# Reading the interface of a minibinder with a bacterial cell wall hydrolase

The target is a bacterial cell wall-associated hydrolase, possibly a single domain of the full protein.

Target sequence: MIDIPPHFFEVTYQGAHYPGSPKVNGLQGGANCQVFAYELLRHHGLKVPDFRSSDLWEDTIHTQQVTHLQPLDILLWNKTPNSWGAHVGVYIGNNQAVHLSKVNHTAVIWTLEHFLEQPAYKVFIGAKRILNNDA

Starting binder, an 80-residue minibinder with four helices: MTTVADVYRSAIRRLAERGEYAEAAETLRLMAIVLTLLALSALGPAGEAAFEAIFSKYESDSPDKPPGETEAEYRRRKRQ

Co-folded model of the target and the binder:
């Protein structure tokens, strides 16, 4: 079972709070899908650089593409197979991911099948696993 | 053990069970594309180049896109 502190479900979507934005201070004032995911991963001791989705997908230094999902993998979806602008969420096991989206306003847990039923997320691009560098 | 392929197969089954056959067929098509792209990525730099060549023409209006910036503009800024 993946621990998600209750305050993560109180965060509201804020598109201006994207990775690398000077407005970002943790989850204060909201987050986009990536800042939310990265903060949850940081809570679990996993560091992710401030990658936008395409940099995340293309990275081979801090993360690796995986086809067998494990909890705390980062999942990417888009309207097309292109990773540019892809939506992200965090796999929490049991065929479920937690994500923060503009449409839902706050974080929700969906089954992976439910994502593919949404027009914005009809392409599941794949999963990225953080290469642990905590030492 | 859930795989990327399993996610697509489950979604296709659910759509078909609800009678949404056009959507199920589209999801199957996307599954084939994504699994092919994942296989290409596993080939390292050569596979990544093939991936980019095939899909560089797609533009995205997805929720993660920064306001006012196109994909081409983003990649230029990254290059300096």
């Amino acid at each position: 079972m993946i621990d998600i502190p209750p305050h993560f479900f109180e965060v509201t979507y804020q598109g201006a709070h994207y990775p690398g934005s000077p407005k970002v201070n943790g989850l204060q004032g909201g987050a986009n899908c990536q800042v939310f995911a990265y903060e949850l991963l940081r809570h679990h001791g996993l560091k992710v650089p401030d990658f936008r989705s395409s940099d995340l997908w293309e990275d081979t230094i801090h993360t690796q593409q995986v086809t067998h999902l494990q909890p705390l993998d980062i999942l990417l979806w888009n309207k097309t197979p292109n990773s540019w602008g892809a939506h992200v969420g965090v796999y929490i096991g049991n065929n479920q991911a937690v994500h923060l989206s503009k449409v839902n306003h706050t974080a929700v847990i969906w089954t992976l099948e439910h994502f593919l039923e949404q027009p914005a997320y009809k392409v599941f691009i794949g999963a990225k696993r953080i290469l642990n560098n905590d030492a | 053990m859930t795989t990327v392929a399993d996610v697509y197969r489950s979604a296709i089954r659910r759509l078909a069970e609800r009678g949404e056959y056009a959507e199920a067929a589209e999801t199957l098509r996307l599954m084939a594309i994504v699994l092919t792209l994942l296989a290409l990525s596993a080939l390292g730099p050569a596979g990544e180049a093939a991936f980019e060549a095939i899909f560089s023409k797609y533009e995205s209006d997805s929720p993660d896109k920064p306001p006012g910036e196109t994909e081409a503009e983003y990649r230029r800024r990254k290059r300096q």

The site on the target includes a hydrophobic strand segment, V123, F124 and I125, preceded by K122. Nearby lie a loop carrying T67 to L69 and a helix presenting L112, E113, L116 and E117. The site extends to the target loop around P81 and W84 and to another helix bearing D55, W57 and E58.

All structures and binding effects described here are computed predictions, not measurements. Each design is compared with the reference, the best design so far, which at first is the starting binder. Mutations always refer to the binder.

## Design 1

What is the expected affinity change for L30E with V34K?

Prediction: A large decrease. In the reference, these helix 2 residues rest against the target, L30 on K122 and V123, and V34 on I125. The variant cannot be placed reliably, so its contacts are unknown. Burying charges against a hydrophobic strand is probably costly, but the two mutations cannot be judged separately.

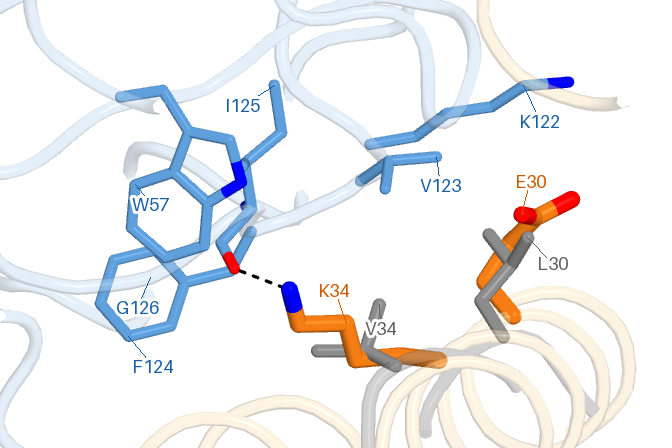
L30E and V34K near target K122, V123 and I125, with old side chains gray, new ones orange and target residues blue. Here and below, any dashes link polar atoms that lie close in one sampled model; the description keeps to bonds found in a majority of the models.

## Design 2

Would you expect R18K to help this binder engage the target?

Prediction: No, engagement seems unaffected. R18 in binder helix 1 forms a salt bridge with target E117, and lysine keeps it, so either positive side chain appears to serve. A few contacts from binder loop residues P63 and D64 disappear without evident cost. The reference stays.

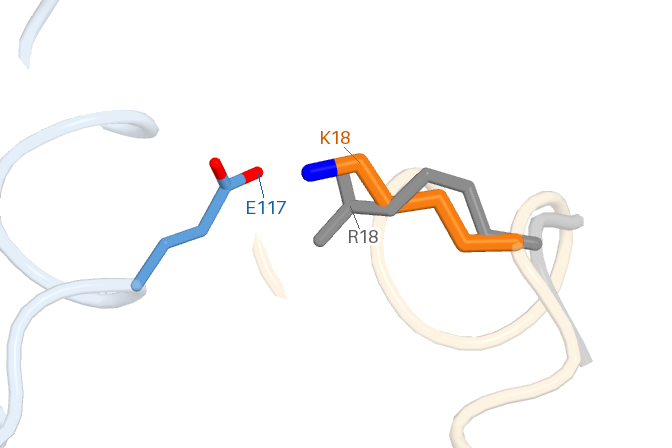
R18K beside target E117.

## Design 3

Does binding get worse or better with Y8L and E26D?

Prediction: Much worse, most likely. Y8 in binder helix 1 lies against target L116 and F124 and hydrogen-bonds to the F124 backbone, whereas E26 in binder helix 2 only grazes target K122. The variant has no dependable modelled pose. Losing the tyrosine's ring and hydroxyl is the likelier cause, although this pair does not isolate it.

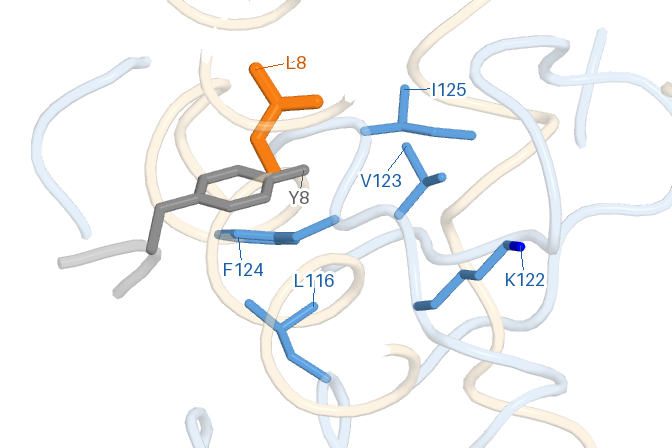
Y8L near target L116 and F124, with the variant laid onto the earlier design's pose.

## Design 4

Is the variant with S10K and R77Y going to bind the target worse?

Prediction: No, about equally. S10 in binder helix 1 hydrogen-bonds to target E113, while lysine only brushes target N95 and E113. In helix 4, R77Y removes a positive charge from beside target R52 and leaves no lasting contact. A lost bond and a relieved repulsion may cancel, or both may matter little. Neither mutation is kept.

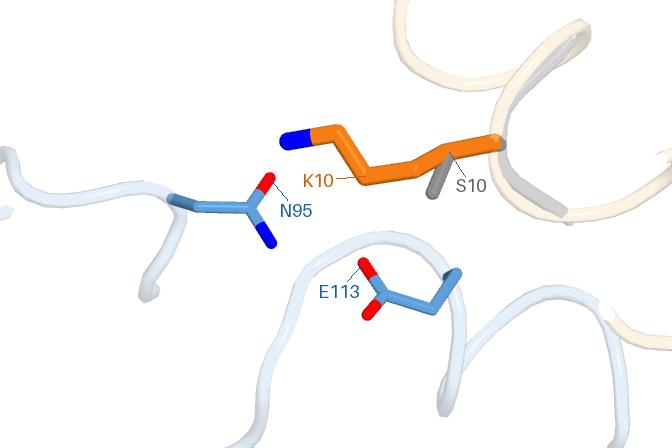
S10K with target N95 and E113.

## Design 5

With V34L and E52R, would the binder hold onto the target more firmly?

Prediction: No, far less firmly. In binder helix 2, V34 sits on target I125, but leucine meets P81 and V123 instead. In helix 3, E52R turns a repulsion with target E58 into a salt bridge. Hydrogen bonds to target N78 and N82 are also lost. Since the new bridge looks favorable, a poorly fitting leucine is a plausible cause, though either mutation could be responsible.

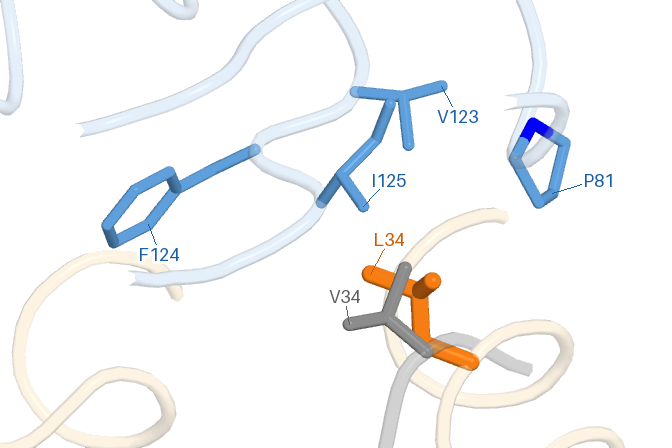
V34L among target P81, V123, F124 and I125.

## Design 6

Could A11S with L37V give the binder a tighter hold on the target?

Prediction: No, a looser hold. A11 in binder helix 1 nestles against target E113 and L116, and serine retains only L116. In helix 2, the shorter valine loses the contact that L37 makes with target P81. Both mutations reduce packing, and either may account for the decline.

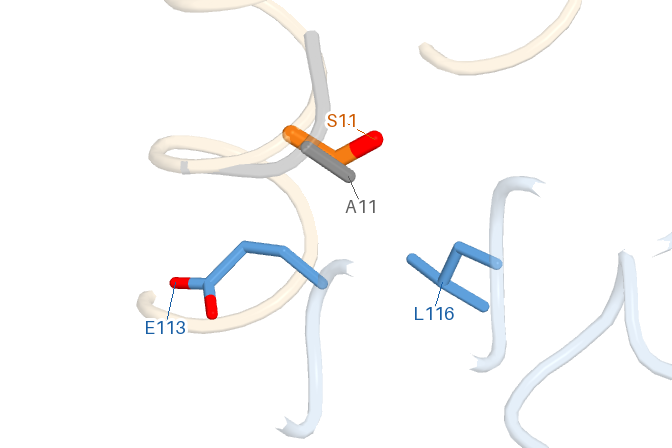
A11S beside target E113 and L116.

## Design 7

What affinity change is expected for V4I?

Prediction: None to speak of. At the start of binder helix 1, V4 shares a backbone hydrogen bond with target T67 and leans on T67 and F124. Isoleucine preserves all this and also reaches target G126. There seems to be room for an extra carbon but no reward for it, and valine stays.

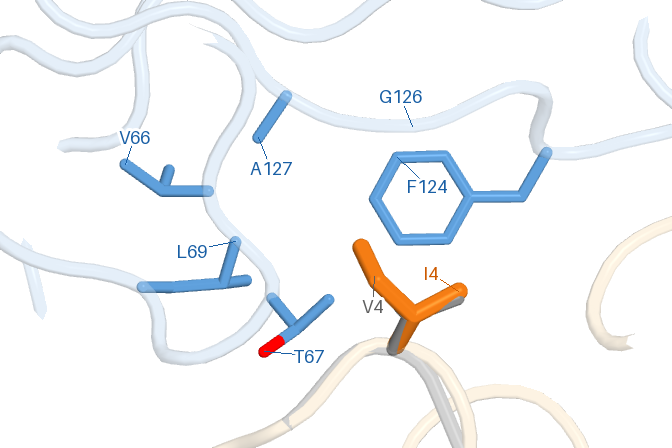
V4I near target T67, F124 and G126.

## Design 8

Should V7M help the binder engage the target?

Prediction: No, it should greatly hinder engagement. Both side chains touch target L112 and F124 from helix 1. With methionine, however, binder T2 and T3 lose their hold on target L69 and H68, while new contacts form farther along the helix. The longer side chain may lever the binder's N-terminus away from the target loop.

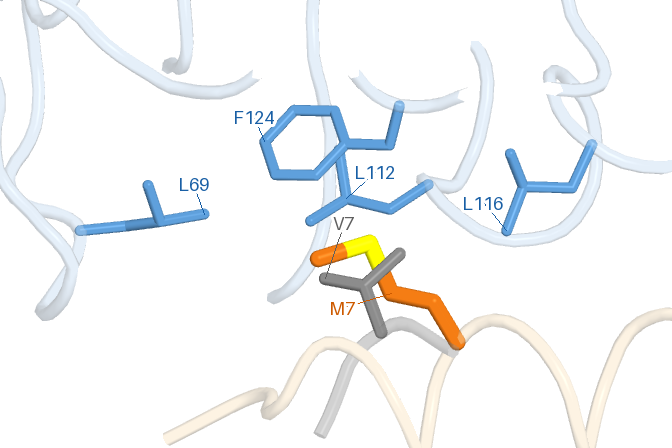
V7M among target L69, L112, L116 and F124.

## Design 9

Is binding better or worse with E69D?

Prediction: Most likely neither. This binder loop position makes only glancing contact with target W84, whichever acid occupies it. Shortening a peripheral side chain while keeping its charge probably changes little. The starting binder remains the reference.

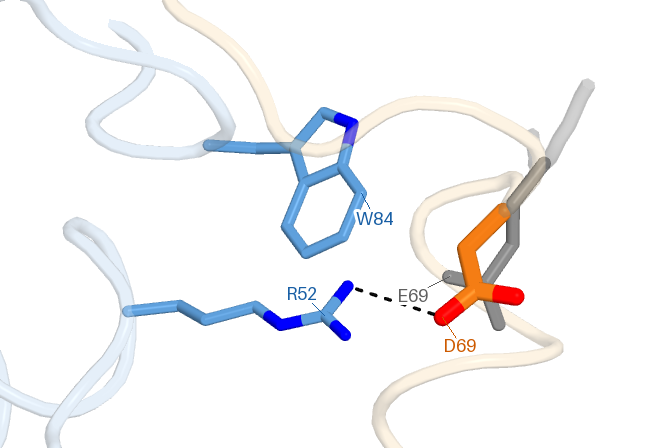
E69D with target R52 and W84.

## Design 10

Will the E48W variant bind the target worse?

Prediction: No, about equally. E48 in binder helix 3 has no consistent partner, while tryptophan lies against target W57 and E58. Other contacts come and go, and the added packing brings no net benefit. A new contact is not necessarily a useful one, and the mutation is not kept.

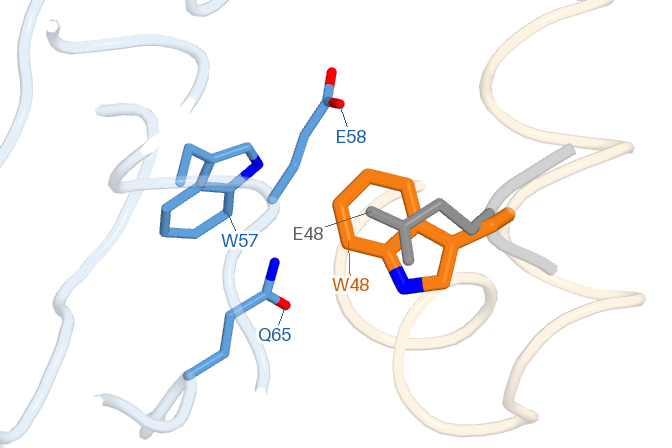
E48W near target W57, E58 and Q65.

## Design 11

With L30N, would the binder hold the target more firmly?

Prediction: Yes, more firmly. L30 in binder helix 2 rests on target K122 and V123. Asparagine keeps the V123 contact and hydrogen-bonds to the K122 backbone, while binder E26 gains a salt bridge with that lysine. A neutral polar side chain seems to suit the backbone exposed here, outweighing contacts lost by binder T2, F55 and Y58. This design becomes the reference.

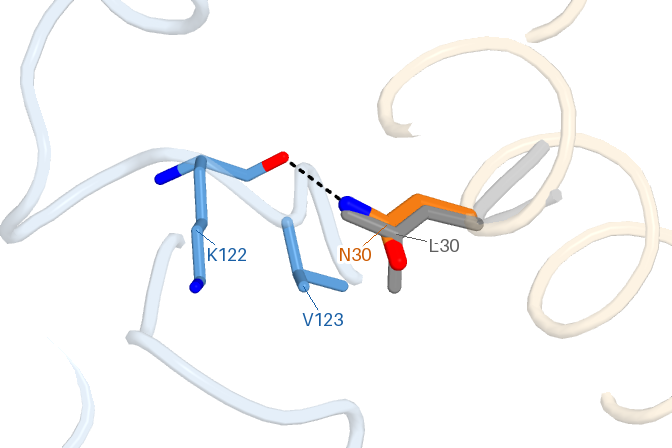
L30N beside target K122 and V123.

## Design 12

Could R14I with Y74W tighten the binder's hold?

Prediction: No, the hold stays similar. In helix 1, R14I keeps contact with target E113 but gives up the salt bridge to E117. In helix 4, Y74W still touches target W84 and adds hydrogen bonds to target S54 and D55, while binder R75 loses its bridge to target E58. Gains and losses may balance, and the reference stays.

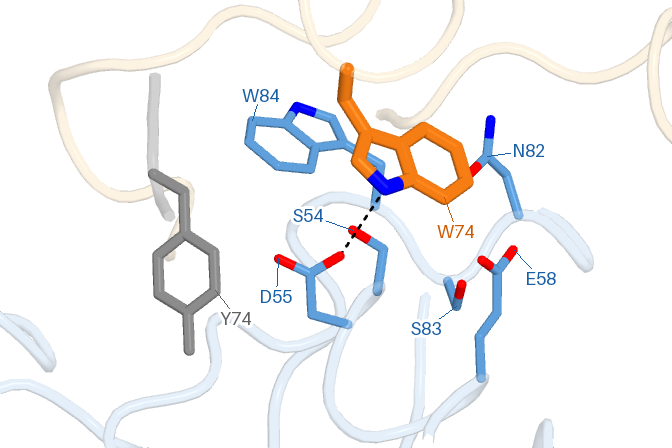
Y74W near target S54, D55, E58 and W84, with the old binder laid onto the new pose.

## Design 13

What is the expected affinity change for R75K?

Prediction: Essentially none. From binder helix 4, arginine and lysine each form a salt bridge with target E58. The conserved charge pair is consistent with the unchanged outcome, and arginine stays.

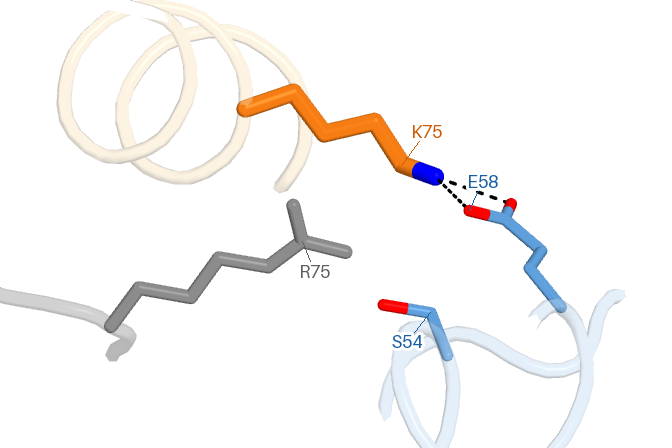
R75K near target S54 and E58, with the old binder laid onto the new pose.

## Design 14

Would you expect E71I with R75Y to help engagement?

Prediction: No, engagement seems unaffected. In helix 4, E71I removes a negative charge near target E58, while R75Y trades a salt bridge with that residue for contact with target P81. The pose shifts, and binder Y74 leaves target W84. Tolerance of so much change suggests that this helix contributes little. Neither mutation is carried forward.

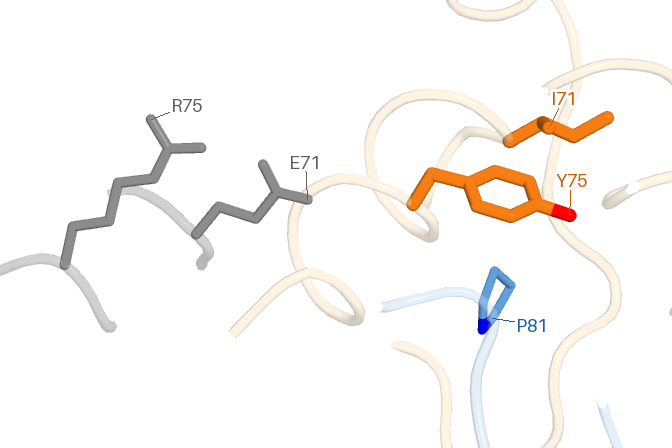
E71I and R75Y with target P81, the old binder laid onto the new pose.

## Design 15

Does V4W make binding worse or better?

Prediction: Worse, most likely. Tryptophan keeps valine's contacts with target T67 and F124 and adds a hydrogen bond to the target I125 backbone, so the contacts alone do not explain the decline. The pose does shift, suggesting that this helix 1 position, which accepts isoleucine, cannot comfortably house a large ring.

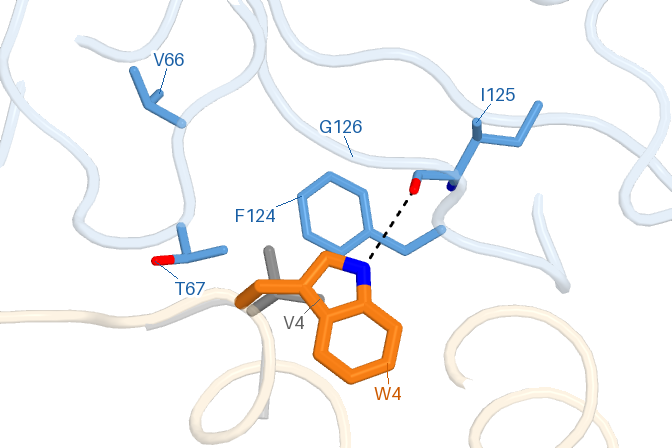
V4W near target T67, F124 and I125.

## Design 16

Is the S41T variant going to bind worse?

Prediction: No, about equally. S41 in binder helix 2 hydrogen-bonds to target Q65, which threonine hardly reaches. Contacts appear elsewhere with target L69 and N82. Either these compensate or the original bond is worth little. Serine stays.

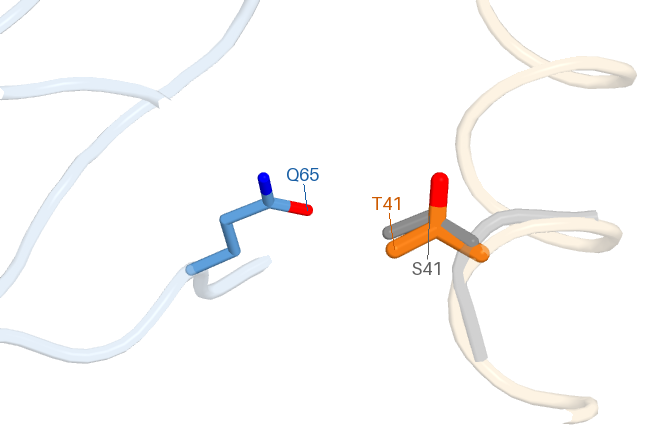
S41T beside target Q65.

## Design 17

Given F51K and E71D, would the binder hold onto the target more firmly?

Prediction: Yes, more firmly. Position 51 in binder helix 3 has no persistent target contact before or after. In helix 4, E71D withdraws a negative charge from near target E58, and elsewhere binder F55 gains contact with target N82. Reduced repulsion may help, but Design 14 also removes that charge without a gain, so the contacts offer no full explanation. Both mutations enter the reference, and neither can take sole credit.

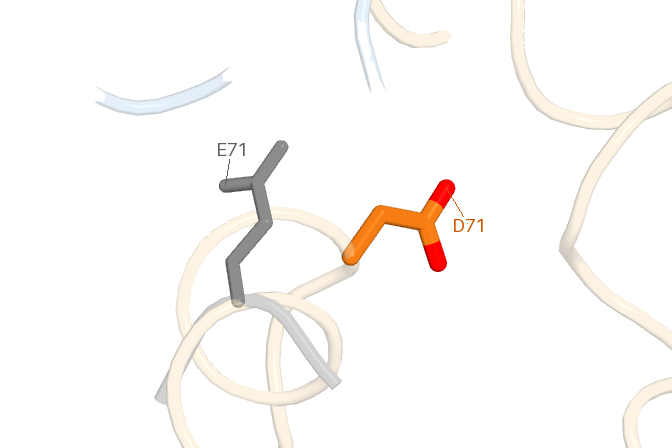
E71D, with the old binder laid onto the new pose and no target residue close enough to draw.

## Design 18

Could Y8M give the binder a tighter hold?

Prediction: No, a looser hold. Methionine in binder helix 1 still touches target F124, but lacks tyrosine's contact with target L116 and its hydrogen bond to the F124 backbone. This single mutation supports the suspicion from Design 3 that a hydrophobic chain alone cannot replace the tyrosine.

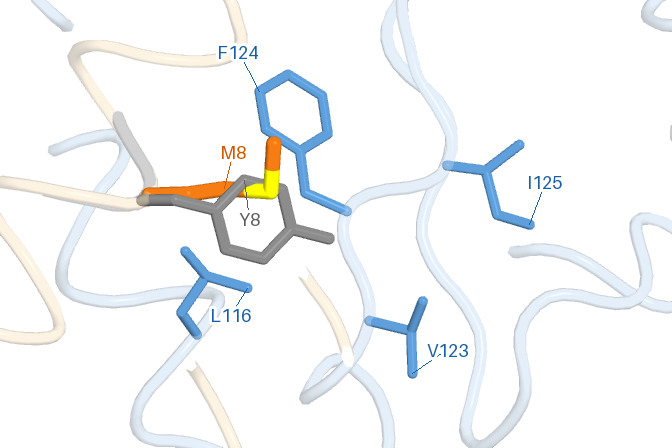
Y8M among target L116, V123, F124 and I125.

## Design 19

Does binding get worse or better with E59K?

Prediction: Most likely neither. E59 in binder helix 3 only skims target N82, and lysine finds no stable partner, although the following binder loop gains contacts with target N82 and W84. Charge seems unimportant at this peripheral position, and the reference stays.

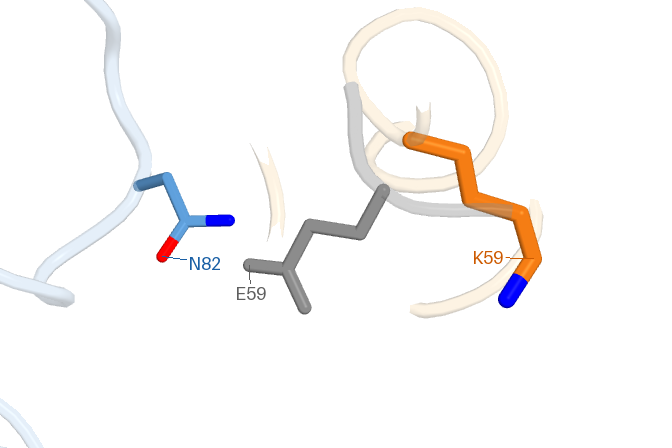
E59K with target N82.

## The best design

Design 17 ranks best overall. It carries L30N, F51K and E71D, has a confidently modelled interface, and is predicted to bind far better than the starting binder.

Final sequence: MTTVADVYRSAIRRLAERGEYAEAAETLRNMAIVLTLLALSALGPAGEAAKEAIFSKYESDSPDKPPGETDAEYRRRKRQ

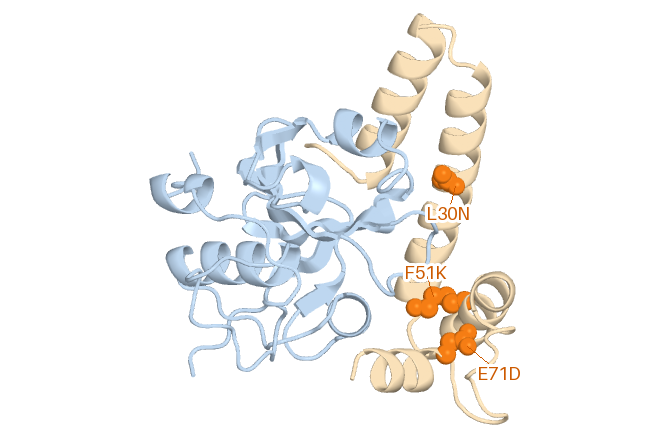
The whole final complex, with the target pale blue, the binder pale orange and side chains that differ from the start as orange spheres.

## What this target wants from a binder

The predictions favor a close fit of binder helices 1 and 2 around the target's K122 to I125 segment. In helix 1, that means valine or isoleucine at position 4, valine at 7, and tyrosine at 8 for both packing and a hydrogen bond to the target backbone. Arginine or lysine at binder position 18 can pair with target E117.

In helix 2, the predictions favor asparagine at position 30, bonded to the backbone of target K122. They also support keeping binder V34 on target I125 and retaining binder A11 and L37, though that evidence comes from paired mutations. Helices 3 and 4 appear more tolerant, with binder K51 and D71 favored together for reasons that remain unclear.

The changes to avoid, on these predictions, are a bulky ring at binder position 4, a longer chain at 7, an aliphatic replacement at 8, and charges at 30 and 34 together. Extra contacts alone are a poor guide, since several variants gain them with no improvement in predicted binding.